# Minibinder design against ribosomal RNA large subunit methyltransferase H

A binder at this site has to cover exposed aromatic and aliphatic side chains while accommodating the charged groups beside them. The target is ribosomal RNA large subunit methyltransferase H from a Gammaproteobacteria bacterium, and the binder is a 68-residue helical minibinder. All structures and binding changes here are computed, with none measured in the lab.

Target sequence: MHIRLIIVGDQGPIWVQTVFKSYIQRLPPQWGFKCKIIKGEKQTKNRNSKSIIDLEGKKILAEVKKTEEIIILDESGAEFTSLELSEKLNNWQLSGRNLCFIIGGPNGLSEACFKRANFCWSLSKLTLPHIFVRIIFIEQLYRIYTLNSGHPYHRN

Starting binder: QSDQEQARQLRAILERRLRRAQRQLAAVEAAMANSGGSSREDRREYRWLRATIESLRRLIRLVREASQ

Backbone model:
């Protein structure tokens, strides 16, 4: 099972990149974790939010593979306990499917993206600043891995 | 918004999550003490909550250090 993350946005400030990379480096090598950043569309007087969302959606759908299990990270999704997420991760590993997680731009995701998605996950019903979503996601993914595998969580 | 302000904002979010996990752990500890014997589900939830608290503390520290 390989896992990748698609983010509509940018790399963010260096401190965000440092924290995010720190967790990626701790993930199991067999996941082959990769993050793809798709540059977001700028909002202008001549371009509305729906047009931006649709353009970004087309870019995302061009990147995803037909065989991937697609998980959207969006506040409209289902909330799960760490135990429930651990069970989902185990089931995906047993299925042998590759996973693709999606973080949309600040304005959200297109209807086409939601129709393609196999699952929608809410990290929080409270609105999170877009740049922080990747950090909260990667920490939860790492934590679930460590709890499933029985590996000691790194204390530092 | 400066890097330091953004980092403080994220730490505030993480600290709220940490406090929620700590309250949940206290409730599980109280339930286990009152039952006279803990269920397997309670012991599992206890371990998950302890791991969550440790993880959030570590992330808060990492954010602080990276944003200096």
């Amino acid at each position: 099972m390989h896992i990748r993350l698609i983010i509509v946005g940018d790399q963010g400030p260096i401190w965000v990149q440092t924290v995010f990379k720190s967790y990626i480096q701790r993930l199991p090598p067999q996941w082959g974790f990769k993050c793809k950043i798709i540059k977001g569309e700028k909002q202008t007087k001549n371009r509305n939010s729906k047009s931006i969302i649709d353009l970004e959606g087309k870019k995302i759908l061009a990147e995803v593979k037909k065989t991937e299990e697609i998980i959207i990270l969006d506040e409209s999704g289902a909330e799960f306990t760490s135990l429930e997420l651990s069970e989902k991760l185990n089931n995906w590993q047993l299925s042998g499917r590759n996973l693709c997680f999606i973080i949309g731009g600040p304005n959200g995701l297109s209807e086409a993206c939601f129709k393609r998605a196999n699952f929608c996950w809410s990290l929080s019903k409270l609105t999170l600043p877009h740049i922080f979503v990747r950090i909260i996601f990667i920490e939860q993914l790492y934590r679930i891995y460590t709890l499933n595998s029985g590996h000691p969580y790194h204390r530092n | 918004q400066s890097d330091q302000e953004q980092a403080r904002q994220l730490r505030a979010i993480l600290e709220r999550r940490l406090r929620r996990a700590q309250r949940q752990l206290a409730a599980v500890e109280a339930a286990m003490a009152n039952s006279g014997g803990s269920s397997r589900e309670d012991r599992r939830e206890y371990r998950w909550l302890r791991a969550t608290i440790e993880s959030l503390r570590r992330l808060i520290r990492l954010v602080r250090e990276a944003s200096q």

Helix 1 of the binder runs past target W15 and F132 toward the loop carrying L123 and L128. Helix 2 starts near target L83 and L147, crosses R143, E139 and Y23, and ends back at W15.

Each round mutates the template, meaning the best design so far, and is compared with it. Mutations carry forward only when the variant becomes the new template.

## Round 1: Q9E

With Q9E, the binder is predicted to hold the target about as tightly as before. Glutamine and glutamate at this helix 1 position both rest against target F132. They are nearly the same shape, so the contact probably depends little on charge. The template keeps Q9.

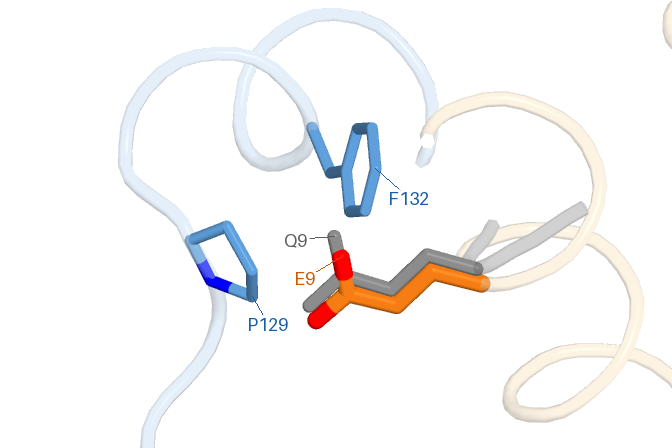
Q9E near target P129 and F132, with the old side chain in gray, the new one in orange and target residues in blue. Here and below, any dashes link polar atoms that lie close in one sampled model; the description keeps to bonds found in a majority of the models.

## Round 2: R17L and R44H

For R17L with R44H, the computed verdict is detrimental. In helix 1, R17 hydrogen-bonds to the backbone of target L123, which leucine's side chain cannot do; it lies against target L126 instead. In helix 2, H44 keeps arginine's contact with target L83 and adds S82, while neighboring contacts shift. The lost backbone bond is a plausible cost, but neither mutation is tested alone, and neither is kept.

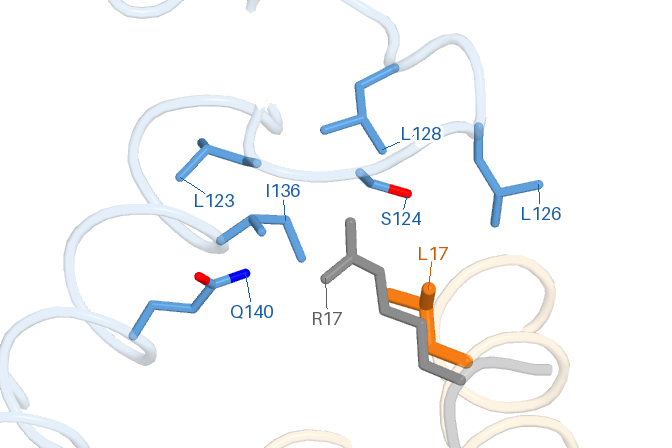
R17L beside target L123, S124, L126 and L128.

## Round 3: A7L and I13W

Against the target, A7L with I13W makes for a far worse predicted binder. In the template, A7 sits against target W15, and I13 against L128 and F132. The variant cannot be placed reliably, so its contacts are unknown. Both mutations add bulk to the binding face of helix 1, and either could crowd it. Both are dropped.

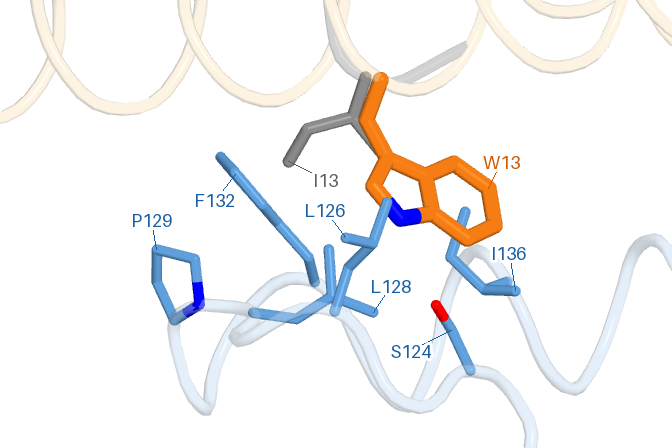
I13W among target L128, P129, F132 and I136.

## Round 4: S55F

With S55F, the binder is expected to bind much less tightly. S55, in helix 2, hydrogen-bonds to target E139 and Y153, and the variant yields no dependable docked structure. Phenylalanine removes the hydroxyl and puts a large ring in a polar spot, so lost bonding and crowding may both contribute. Serine stays.

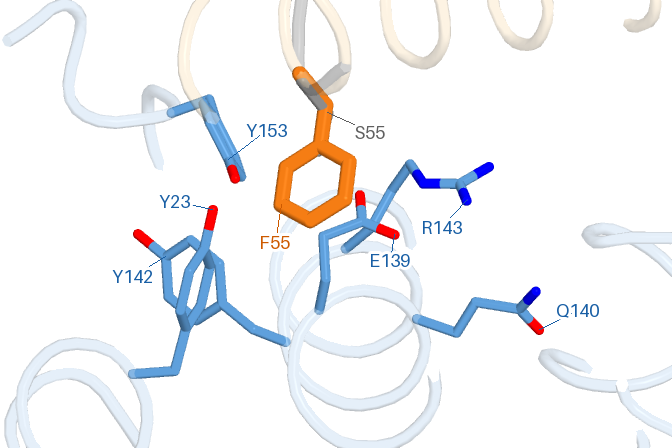
S55F laid onto the template's pose, near target Y23, E139, R143 and Y153.

## Round 5: I13V

I13V comes out as detrimental to modelled binding. Isoleucine nestles against target L128 and F132, whereas valine only grazes L128 and I136. Farther along helix 1, binder Q6 loses target W15 and binder D3 picks up P13. Valine is one carbon shorter and apparently falls short of filling this hydrophobic patch, so I13 is retained.

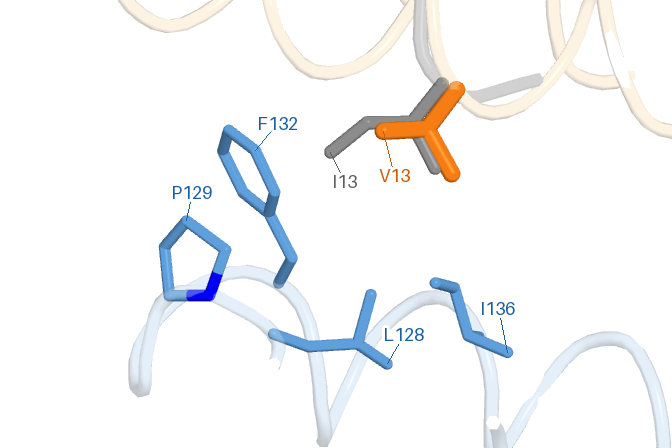
I13V with target L128, P129, F132 and I136.

## Round 6: R58Q and A66L

Together, R58Q and A66L make for a weaker binder in the prediction. R58 lies against Y153 and N156 in the target's tail, while glutamine merely brushes target Y23 and R26. At the end of helix 2, A66 touches target W15 and T18, but leucine meets T18 and V19. Binder Q6 also loses target W15, and binder L62 loses Y23. The packing looks looser, though this round cannot divide the blame. The template is unchanged.

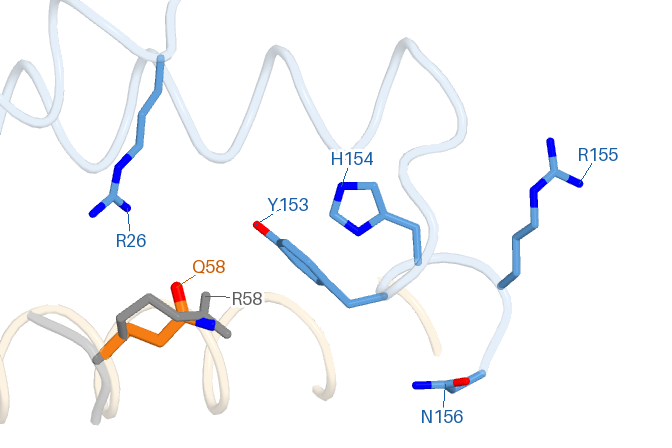
R58Q near target R26, Y153 and N156.

## Round 7: Q9P and L59F

With Q9P and L59F, predicted binding falls sharply. Q9 normally touches target F132, and L59 fits among target Y23, I135 and E139. No trustworthy complex emerges for the variant. Proline may disrupt helix 1 because it lacks a backbone NH, and phenylalanine may overfill the space for leucine. Either could be enough, and both are discarded.

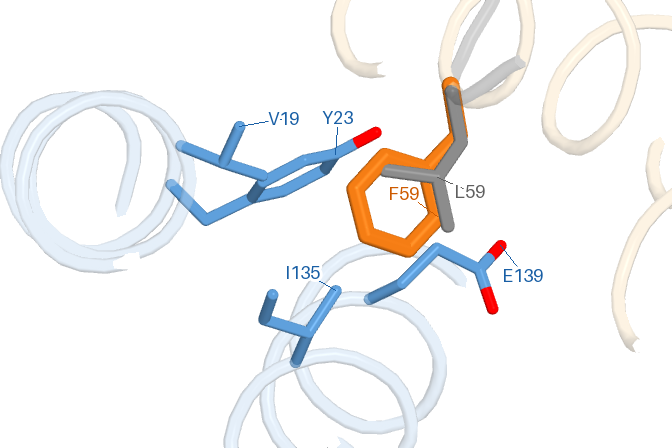
L59F laid onto the template's pose, among target V19, Y23, I135 and E139.

## Round 8: R58M

The computed effect of R58M is inconsequential. The side chain leaves target Y153 and N156 and settles against Y23, R26 and Y142. Methionine is long and flexible, and its new packing may make up for what is lost. Position 58 does not seem to need a positive charge, but with no gain, R58 remains.

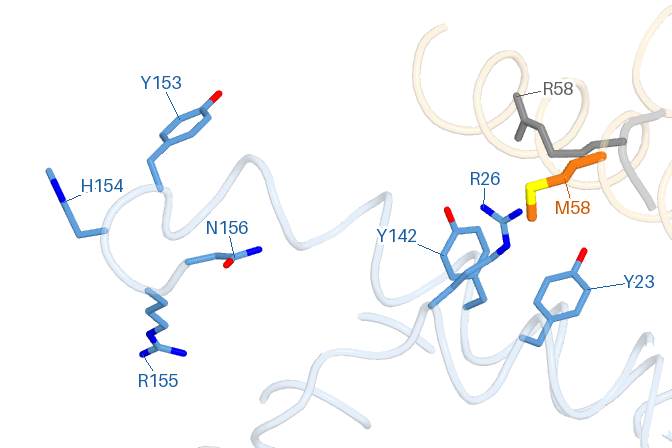
R58M with target Y23, R26, Y142, Y153 and N156.

## Round 9: S55D and R61Y

S55D with R61Y makes for a much poorer predicted binder. Aspartate trades serine's hydrogen bonds to target E139 and Y153 for salt bridges with target R26 and R143. Position 61 has no lasting target contact as either residue. Binder Q6, W48 and L62 lose target W15, L83 and Y23, respectively. A carboxylate near target E139 may unsettle the interface despite the new bridges, although R61Y could contribute. Neither is adopted.

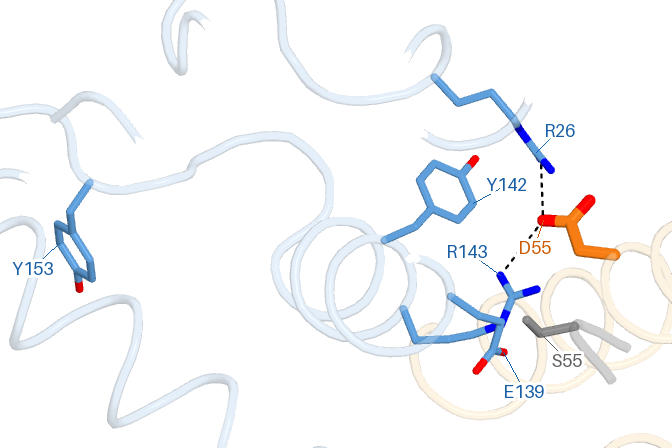
S55D among target R26, E139, R143 and Y153.

## Round 10: R47Y and L62E

With R47Y and L62E, the binder is predicted to bind more tightly. L62 simply lies against target Y23, whereas glutamate hydrogen-bonds to that tyrosine and forms a salt bridge with target R26. Position 47, also in helix 2, makes no persistent target contact before or after, and binder S55 lets go of target Y153. The new polar pairing is a possible explanation, but the two mutations are not separated. Both enter the template.

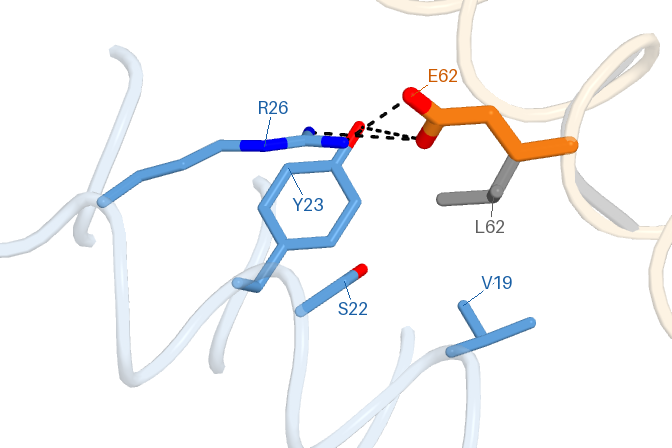
L62E facing target V19, S22, Y23 and R26.

## Round 11: A66L

For A66L alone, the predicted verdict is detrimental. Alanine touches target W15 and T18, and leucine keeps only T18. Binder E62 loses its hydrogen bond to target Y23, while binder I13 gains contact with P129. The larger side chain may keep the end of helix 2 from sitting close to the tryptophan. Alanine stays.

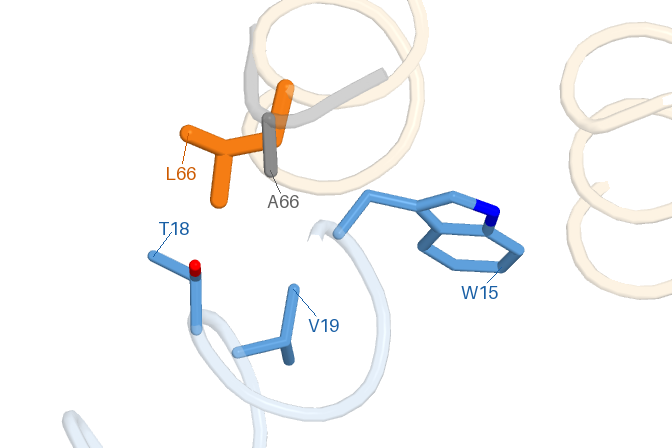
A66L beside target W15, T18 and V19.

## Round 12: W48A

Against the target, W48A makes for a better predicted binder. Tryptophan contacts target S82, L83 and L147, and alanine still reaches both leucines. No contact is gained, so the contacts alone do not explain the result. One possibility is that the bulky ring hinders the seating of helix 2 and a methyl group is enough. W48A joins R47Y and L62E in the template.

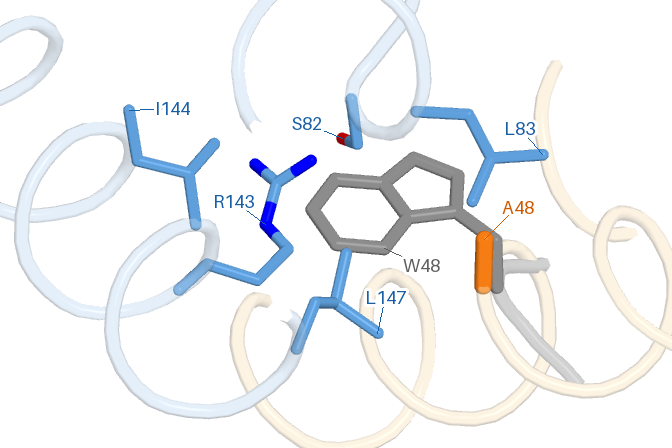
W48A near target S82, L83, R143 and L147.

## Round 13: R44K

With R44K, modelled binding is about as tight as before. Both side chains lean on target L83. Lysine preserves the positive charge and a long aliphatic stem, which is probably all this contact asks for. The template keeps R44.

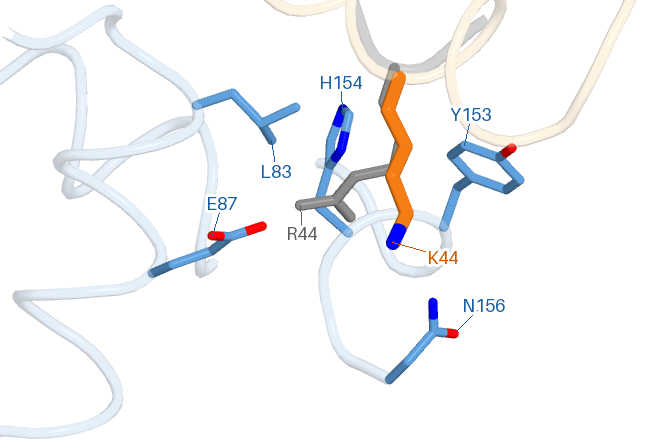
R44K near target L83 and E87.

## Round 14: Q9E

On the current template, Q9E is computed to be inconsequential. Glutamate again takes over glutamine's contact with target F132. The result matches round 1, suggesting that the changes in helix 2 leave this position indifferent to the added charge. Q9 stays.

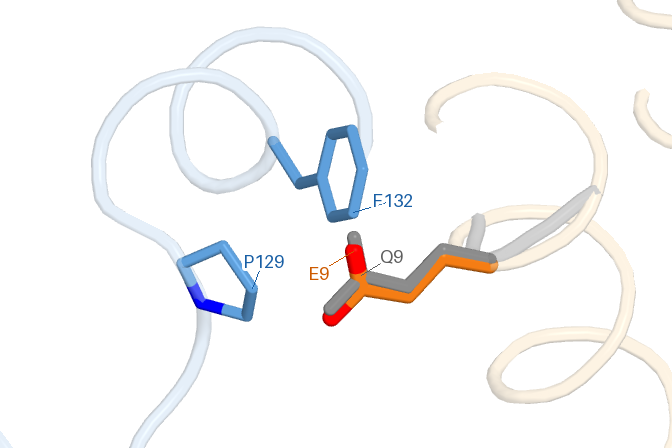
Q9E beside target P129 and F132.

## Round 15: E62T

E62T makes for an essentially unchanged binder in the prediction. The salt bridge to target R26 disappears, and threonine touches target V19 instead. Either that packing compensates or the bridge is worth little, which cautions against crediting it with the gain in round 10. E62 is retained.

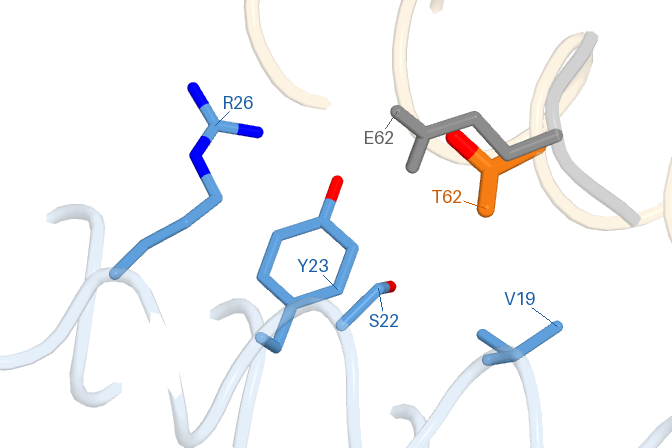
E62T with target V19, S22, Y23 and R26.

## Round 16: E62I

With E62I, the binder is expected to bind about as tightly as the template. Isoleucine gives up the bridge to target R26 and lies against V19 and Y23, while binder R58 loses contact with R26. Position 62 borders both charged and nonpolar surface and seems able to use either. Glutamate remains.

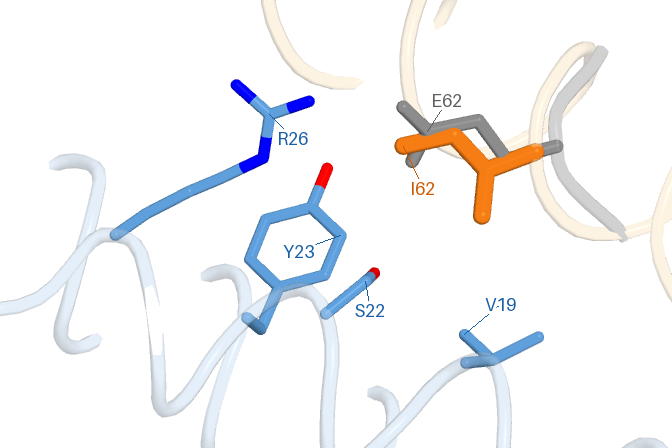
E62I with target V19, S22, Y23 and R26.

## Round 17: A51I and A66L

For A51I with A66L, the modelled verdict is inconsequential. A51, in helix 2, only skims target R143 and L147, whereas isoleucine makes firm contact with L147. L66 again trades target W15 for V19 while keeping T18, and binder Q6 loses W15. Since A66L alone is unfavorable in round 11, I51 may offset it. However, the template has changed since then and A51I is untested alone. Neither is carried forward.

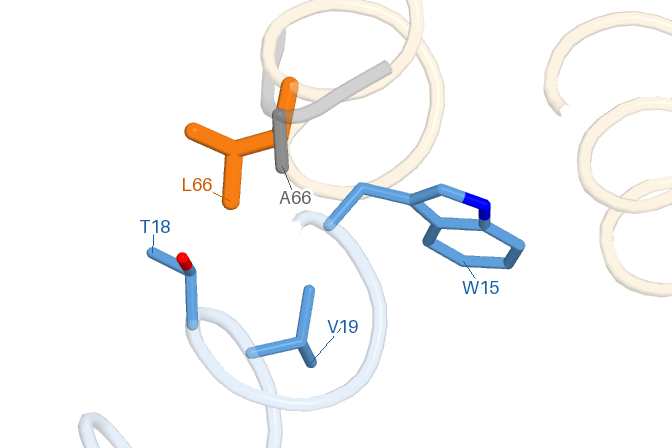
A66L near target W15, T18 and V19.

## Round 18: E62D

E62D makes for a binder with about the same predicted affinity. Aspartate is one methylene shorter but still forms the salt bridge with target R26, perhaps because the arginine is flexible enough to meet it. The template keeps E62.

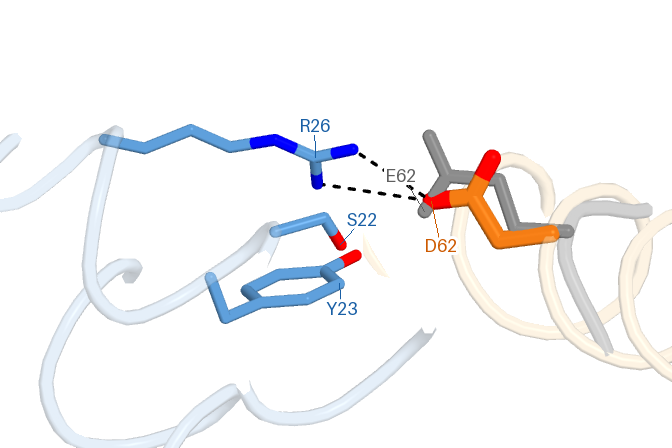
E62D facing target S22, Y23 and R26.

## Round 19: T52Y

With T52Y, the binder is predicted to bind far less tightly. Threonine, in helix 2, both hydrogen-bonds to target R143 and rests against it. Tyrosine still touches R143 and adds contact with E139, but its hydrogen bond goes to target Q140. The large loss suggests that these additions cannot replace a compact hydroxyl-bearing residue paired with R143. T52 stays.

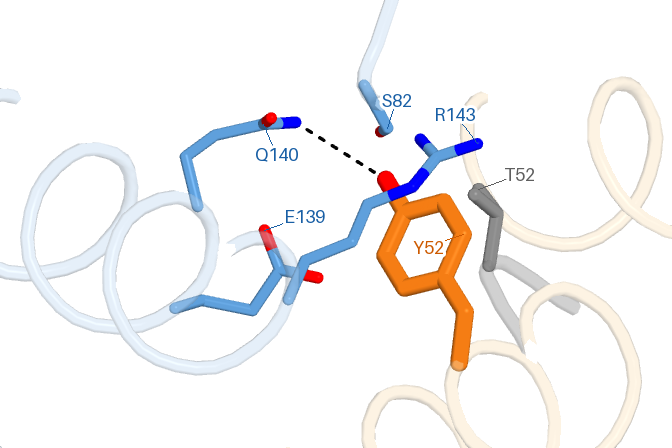
T52Y among target S82, E139, Q140 and R143.

## The overall best design

The best design is the template from round 12. It carries R47Y, W48A and L62E and is predicted to bind better than the starting design, with a confidently modelled interface.

Final binder: QSDQEQARQLRAILERRLRRAQRQLAAVEAAMANSGGSSREDRREYYALRATIESLRRLIREVREASQ

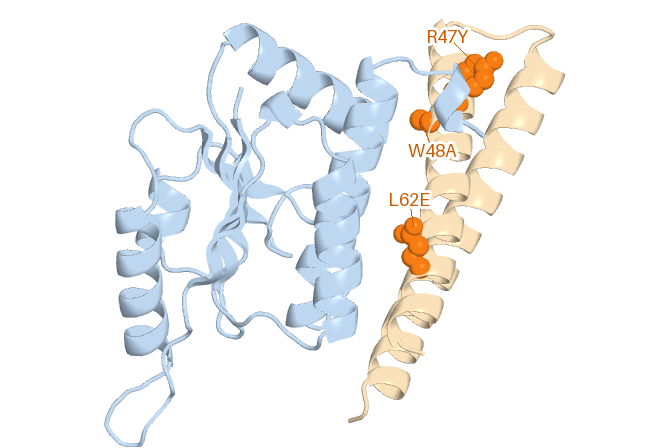
The final complex, with the target in pale blue, the binder in pale orange and side chains changed from the start as orange spheres.

## What this target wants from a binder

The predictions favor close nonpolar packing around target W15, L128, F132 and I135. Binder L10, I13, L59, V63 and A66 supply much of it, with D3, Q6, A7 and S67 also lining W15. Position 13 prefers isoleucine to valine, and alanine is the safer choice at 66. L10 and V63 are never varied, so their roles rest on modelled contacts alone.

At the polar center, the predictions favor small hydroxyl-bearing residues: binder T52 for target R143 and binder S55 for target E139. Binder R17's bond to the backbone of target L123 also looks worth keeping, though it is tested only in a pair. Facing target L83 and L147, position 48 does better with alanine than with tryptophan.

Other positions appear more permissive. Position 9 accepts glutamine or glutamate, 44 arginine or lysine, and 58 arginine or methionine. Position 62 does about equally well with glutamate, aspartate, threonine or isoleucine, so its salt bridge seems optional.

The clearest thing to avoid, by these predictions, is an aromatic ring at 52 or 55. Extra bulk at 7, 13 or 59, proline at 9 and aspartate at 55 are also suspect, although each appears only alongside another mutation.